# Fitting a minibinder to an acidic face of a bacterial TIR domain

How does a small protein grip a surface that is partly greasy and partly charged? This site on a bacterial TIR domain-containing protein combines the nonpolar side chains of prolines, leucine and methionine with several glutamates, which are costly to take out of water without a partner.

The target sequence: MSSCDRDQVFISYSHKDKAWLEEFQTMLKPMMRKKTISVWDDTIIKPGAKWKEEINQALAAAKVAVLMVSSNFLASDFIAEQELPPLLMAAAEEGLTIMWVYVSACMYEESEIEAYQAAHDLSQPLDTLSSGELNLVLREIGQKIRQQVGH

The starting binder, 90 residues long: SKKLSPAERKALRRELYTEVIRVYFRKLRELRAALGGNATPAQERAMKAIAWGAAEDRVRQILAENGQDASDAAVERAMRRFRRMLRKIQ

Co-folded model of the target and the binder:
Amino acid sequence: MSSCDRDQVFISYSHKDKAWLEEFQTMLKPMMRKKTISVWDDTIIKPGAKWKEEINQALAAAKVAVLMVSSNFLASDFIAEQELPPLLMAAAEEGLTIMWVYVSACMYEESEIEAYQAAHDLSQPLDTLSSGELNLVLREIGQKIRQQVGH
Amino acid sequence: SKKLSPAERKALRRELYTEVIRVYFRKLRELRAALGGNATPAQERAMKAIAWGAAEDRVRQILAENGQDASDAAVERAMRRFRRMLRKIQ
């Protein structure tokens, strides 16, 4: 049984994009010190029904789900088949906000993700940015997440 | 049809909803891959209709497996929330 109040951030990413996750977590940490950030990828799920319960519990506690979208992300059958459906259901019925981060150029237009809020300007995938530009964009994204979670 | 507790009904509804989403979008991905991209509007409508039918078949299967009414009317009712979801995101 999860919390009655949604106050956490759920992050979904492909394990192949772990370096991007680490940059993102570093940016989020000062803004979210008292909030739990749940991180999910396509390698931490074991066979059986237990991972479905764990995803549902994490999603029930989340106010915001952040999808780190890349070709690796879109190519993951586990993300597409197992993580996204409960995410989309929670957004439709349970007050979850979905936003996504454009990590690297990919065919997001062929995905159901396109319909949801992008966290930043899609002309600037993260992997095309200089260090300084990246820091500014990550800061912008973090502020949007804080606004959704923190009010 | 089999009587379910409130908790069992809630669990079944969540299972149906997540399975409908999974099947619908999986079928769309399969159809888009087979087409090779750049679908016309008519092709998109056709692919969505096929994906919708696949999702309805899955709903019917789950209802039957759980001893529930699996009539066309019951399937239509179970698909109603998903239809509303699609309208909101498209």

All structures and binding changes here are computed, and none has been confirmed by experiment. Each trial edits the parent sequence, meaning the best design so far. Edited positions always belong to the binder, and target residues are marked as such.

## The first helix and its supporting positions

Trial 1 changes F to Y at position 25 and R to K at position 29. F25 rests against target L88 and E112, while R29 forms salt bridges with target E81 and E112. Predicted binding is greatly reduced, and no reliable pose emerges. Lysine keeps the charge but may not span the glutamates as arginine's broad tip can, though the tyrosine could also be responsible.

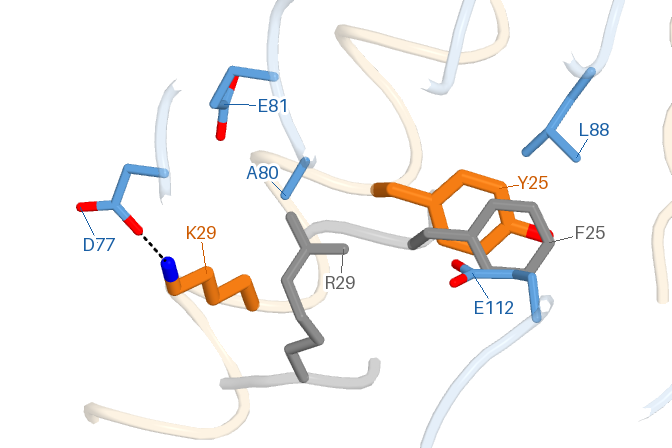
Positions 25 (F to Y) and 29 (R to K) near target E81, L88 and E112, with old side chains gray, new ones orange and target residues blue. Only one of the repeated predictions is pictured each time, with dashes for its possible hydrogen bonds; only those that persist from model to model count as bonds in the text.

Trial 2 makes I to E at position 21, R to A at 32 and I to Y at 89. I21 lies on target P85, L88 and M89, R32 grazes target E110, and I89 meets target A115 and Y116. The variant comes out far behind in the prediction, without a dependable pose. A charge on the nonpolar patch is a plausible cause.

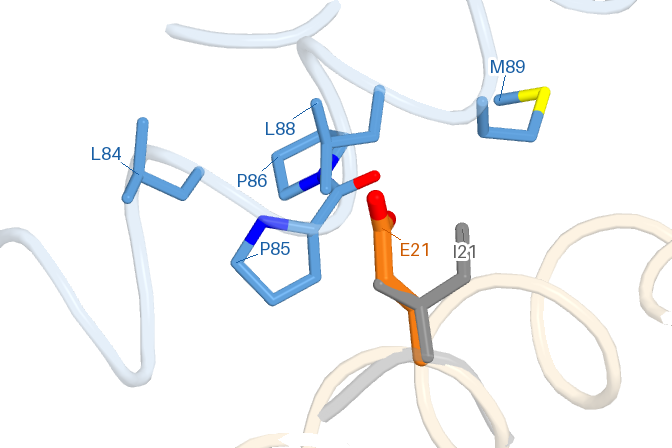
I to E at position 21, overlaid on the parent's pose beside target P85, L88 and M89.

Trial 3 brings L to F at position 31 and P to G at 41. Neither old residue has a lasting target contact. The pair is predicted to be advantageous and becomes the parent sequence. The new residues also stay off the target, but binder R29 now touches target A80 and loses its bridge to target E112. The contacts don't explain the gain, which may come from how the binder's helices settle.

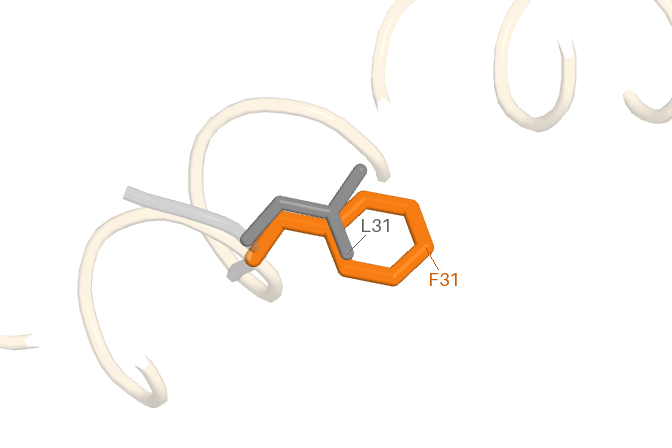
L to F at position 31, with no target residue near enough to draw.

Trial 4 tests I to V at position 21 and R to H at 32. I21 covers target P85, L88 and M89, and in this parent R32 hydrogen-bonds to the backbone of target E110. The edits are expected to reduce affinity sharply. V21 no longer reaches target M89, and H32 only brushes target E110. Binder Y17 picks up target A92, while binder M85 loses target L88 and A92. Both replacements may simply be too short.

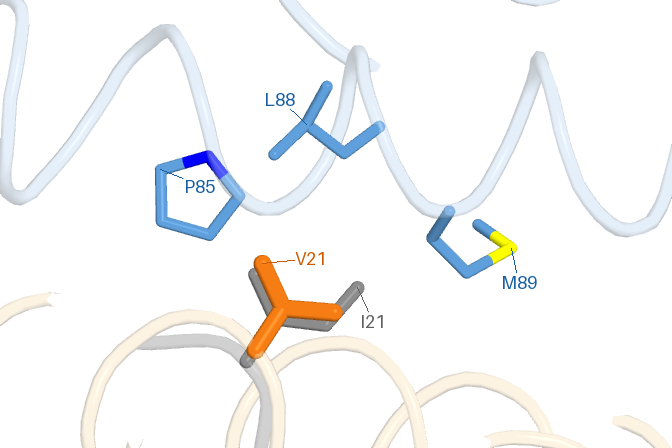
I to V at position 21 beside target P85, L88 and M89.

## The glutamate rim and the second helix

Trial 5 combines R to Q at position 14, R to A at 29 and G to D at 37. R14 lies against target M89 and pairs with target E94, R29 touches target A80 and pairs with target E81, and G37 skims target E110. By the model, this variant is far less likely to bind, and its placement is uncertain. Removing positive charges while adding a negative one probably suits this acidic surface poorly.

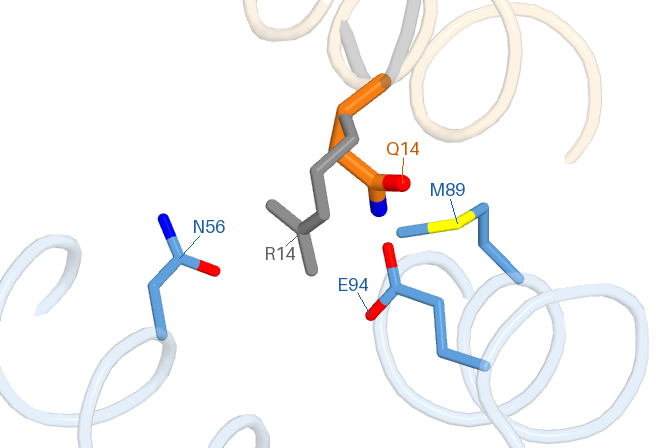
R to Q at position 14, overlaid on the parent's pose near target M89 and E94.

Trial 6 introduces R to Q at position 29, R to E at 32 and I to V at 89. The old residues contact target A80 and E81, the backbone of target E110, and target A115 and Y116, respectively. The set is predicted to be severely damaging, leaving no trustworthy pose. Glutamine cannot form a salt bridge, and the new glutamate may repel target E110.

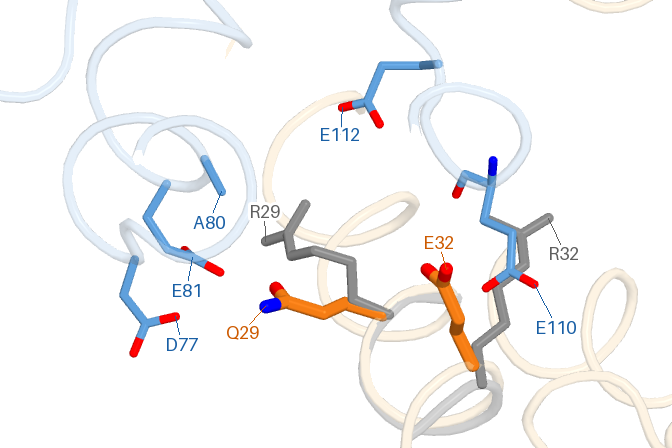
R to Q at position 29 and R to E at 32, overlaid on the parent's pose near target E81, E110 and E112.

Trial 7 edits the second helix, with Q to E at position 43 and G to S at 53. Neither old residue holds on to the target. Predicted binding falls steeply, and the model finds no convincing arrangement. Direct contacts offer no explanation, though added negative charge or crowding within the binder might.

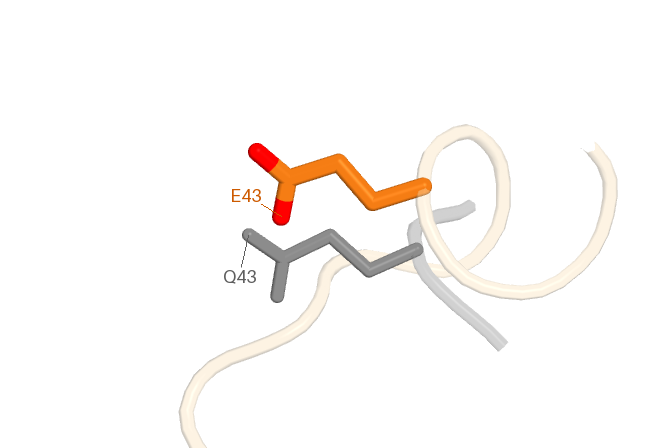
Q to E at position 43, with no target residue in range of the drawing.

## The nonpolar patch and the arginines beside it

Trial 8 makes R to Y at position 14 and I to Y at 21. R14 contacts target M89 and E94, and I21 sits on target P85, L88 and M89. The variant finishes well behind in the prediction, with its pose unresolved. Tyrosine cannot replace the charge at 14, and its ring may be too bulky at 21.

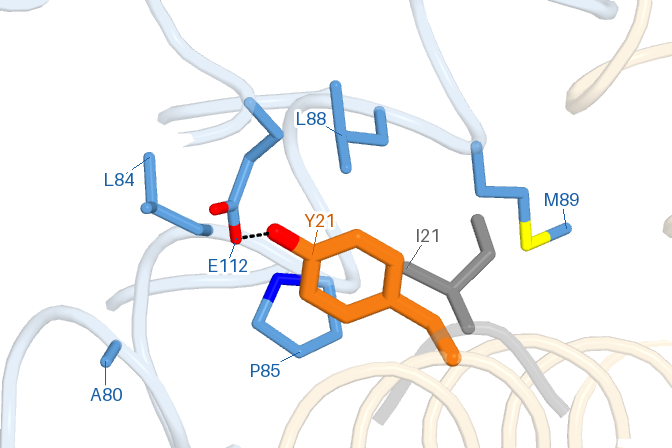
I to Y at position 21 among target P85, L88 and M89.

Trial 9 changes I to W at position 21, R to F at 22 and R to K at 32. I21 occupies the nonpolar patch, R22 lies along target E81 and P85 and hydrogen-bonds to the E81 backbone, and R32 bonds to the backbone of target E110. Expected affinity is greatly reduced, and no pose is credible. The rings may crowd the interface, and phenylalanine's side chain cannot donate a hydrogen bond.

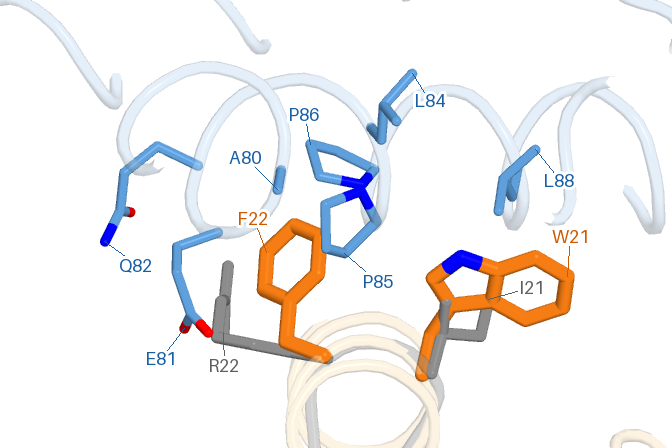
I to W at position 21 and R to F at 22, overlaid on the parent's pose near target E81, P85 and L88.

Trial 10 applies R to E at position 14, R to I at 22 and R to N at 29. R14 pairs with target E94, while R22 and R29 hold target E81 by its backbone and side chain, respectively. The model rates binding as much less likely and cannot place the binder reliably. Lost positive charge is a likely reason, compounded by an acid facing target E94.

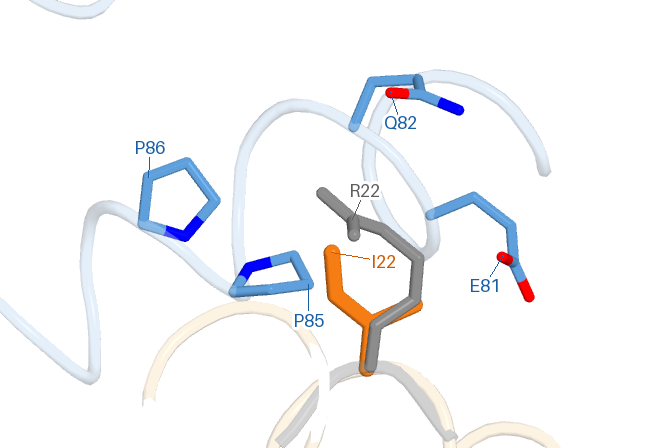
R to I at position 22, overlaid on the parent's pose beside target E81 and P85.

Trial 11 tries R to G at position 29 and G to M at 37. R29 engages target A80 and E81, whereas G37, in a loop, hardly reaches target E110. The edits are predicted to be very damaging, with no settled pose. Glycine gives up the salt bridge and may loosen the helix, while methionine could strain the loop.

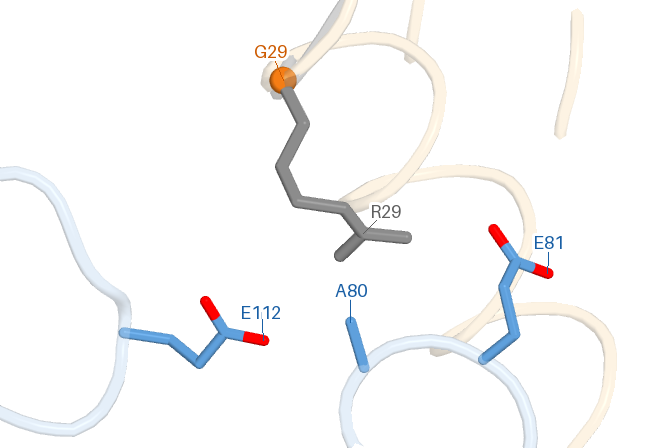
R to G at position 29, overlaid on the parent's pose near target A80, E81 and E112.

## Where the first and third helices meet the target

Trial 12 joins R to K at position 14, R to E at 22 and R to Y at 81. Binder R14 and R81 bridge to target E94 and E93, respectively, and R22 bonds to the backbone of target E81. The variant trails far behind in the prediction and lacks a reliable pose. Reversing the charge next to target E81 may contribute, as may losing the partner for target E93.

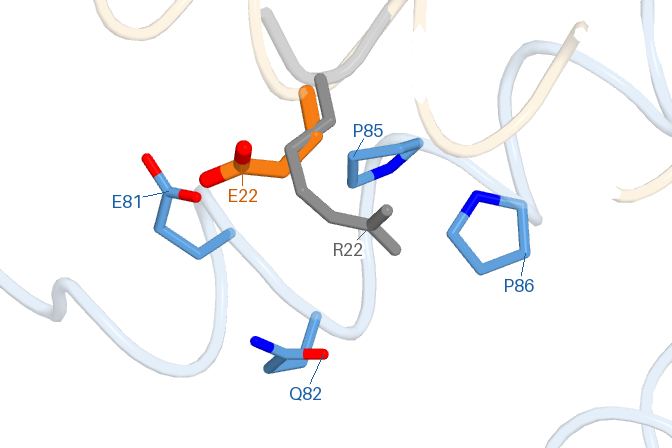
R to E at position 22, overlaid on the parent's pose beside target E81 and P85.

Trial 13 makes V to T at position 59 and R to K at 81. V59 has no regular target contact, and R81 pairs with target E93. The edits are predicted to be tolerated, with binding about unchanged, so the parent sequence stays. T59 remains off the interface and K81 keeps the salt bridge, suggesting that either positive side chain serves here.

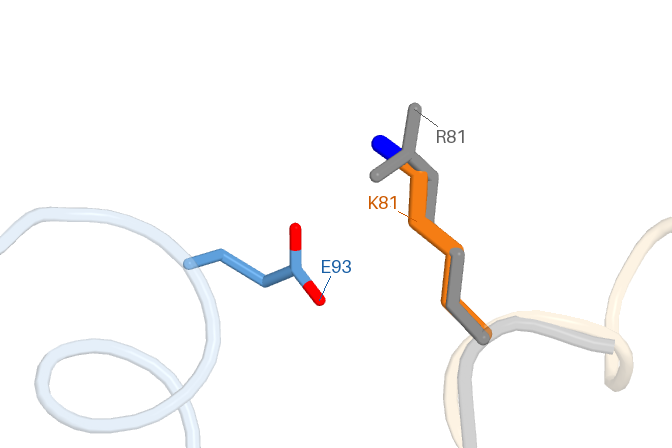
R to K at position 81 beside target E93.

Trial 14 uses Y to L at position 17, R to Q at 22 and I to S at 89. Y17 rests on target M89 and E93, R22 on target E81 and P85, and I89 on target A115 and Y116. Predicted binding is strongly reduced. The binder adopts a different pose, with L17 on target P85, Q22 grazing target Y116, and S89 just reaching target M89 and E93. The smaller side chains apparently cannot hold the original orientation.

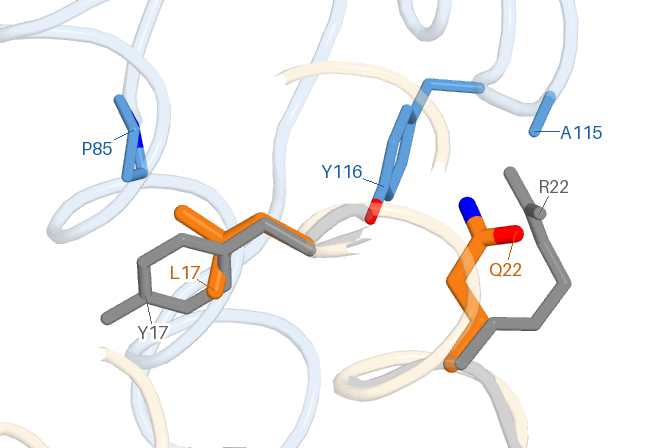
Y to L at position 17 and R to Q at 22, with the designs superimposed near target P85, A115 and Y116.

Trial 15 makes F to R at position 25, R to H at 32 and Q to F at 90. F25 touches target E112, R32 bonds to the backbone of target E110, and Q90 has no persistent target contact. This set is expected to reduce affinity greatly. R25 bridges to target D77 and E81, while H32 and F90 make no steady contact. The pose shifts, taking binder I21 off target L88 and M89 and bringing binder R14 near the like charge of target R6. The new salt bridges seem not to repay the lost packing.

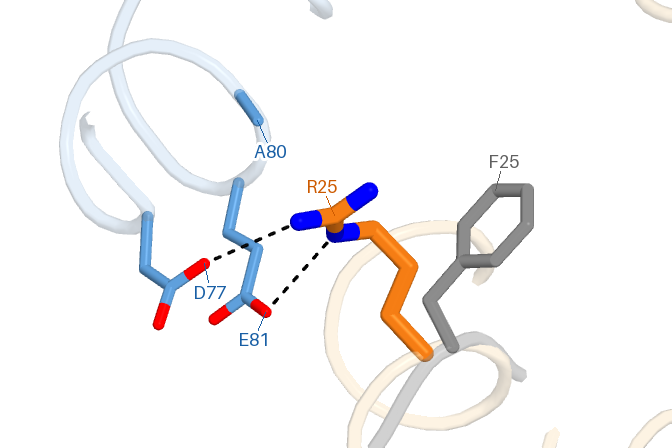
F to R at position 25, with the designs superimposed near target D77, A80 and E81.

Trial 16 combines F to Y at position 25, V to T at 59 and I to L at 89. F25 lies against target E112, V59 is off the interface, and I89 touches target A115 and Y116. Predicted binding is improved, and all three edits are kept. Y25 contacts both target L88 and E112, L89 keeps the same partners, and T59 stays clear. Binder R29 regains its bridge to target E112, and binder R32 settles against target E110. A snugger fit may explain the gain, though no single edit can be credited. Tyrosine's presence here points toward lysine 29 as the trouble in trial 1, although that parent differed.

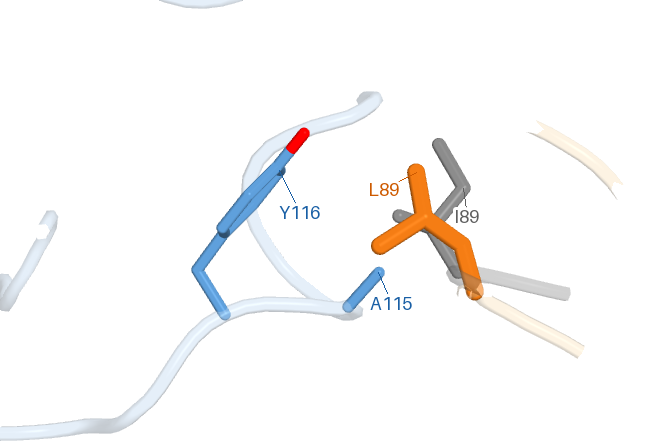
I to L at position 89 beside target A115 and Y116.

## The whole interface

The best design carries the edits of trials 3 and 16. It comes out far ahead of the start in the prediction, with a confidently modelled interface.

Its sequence: SKKLSPAERKALRRELYTEVIRVYYRKLREFRAALGGNATGAQERAMKAIAWGAAEDRTRQILAENGQDASDAAVERAMRRFRRMLRKLQ

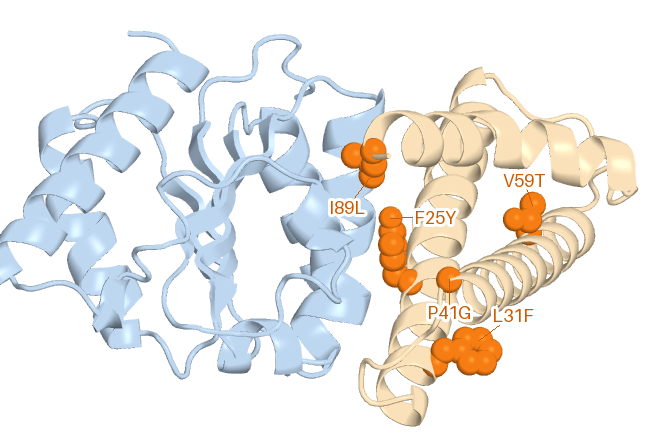
The final complex, with the target pale blue, the binder pale orange and side chains that differ from the start as orange spheres.

The predictions favor a nonpolar center edged with positive charge. On the binder, I21 covers target P85, L88 and M89, flanked by Y17 and T18. An aromatic ring at 25 suits target L88 and E112, while the third helix places M85 on target A92 and a leucine or isoleucine at 89 on target A115 and Y116.

Around that center, the model favors arginines: binder R14 for target E94, R22 and R26 for target E81, R29 for target E81 and E112, and R32 for target E110. Binder position 81 accepts arginine or lysine opposite target E93.

The predictions argue against shrinking, enlarging or charging position 21, putting acids opposite the glutamates, and trading central packing for salt bridges. Every variant replacing arginine 14, 22, 29 or 32 fares much worse in the model, even with lysine where it is tried. Because edits always come in groups, these preferences remain inferences, and positions away from the target may matter too.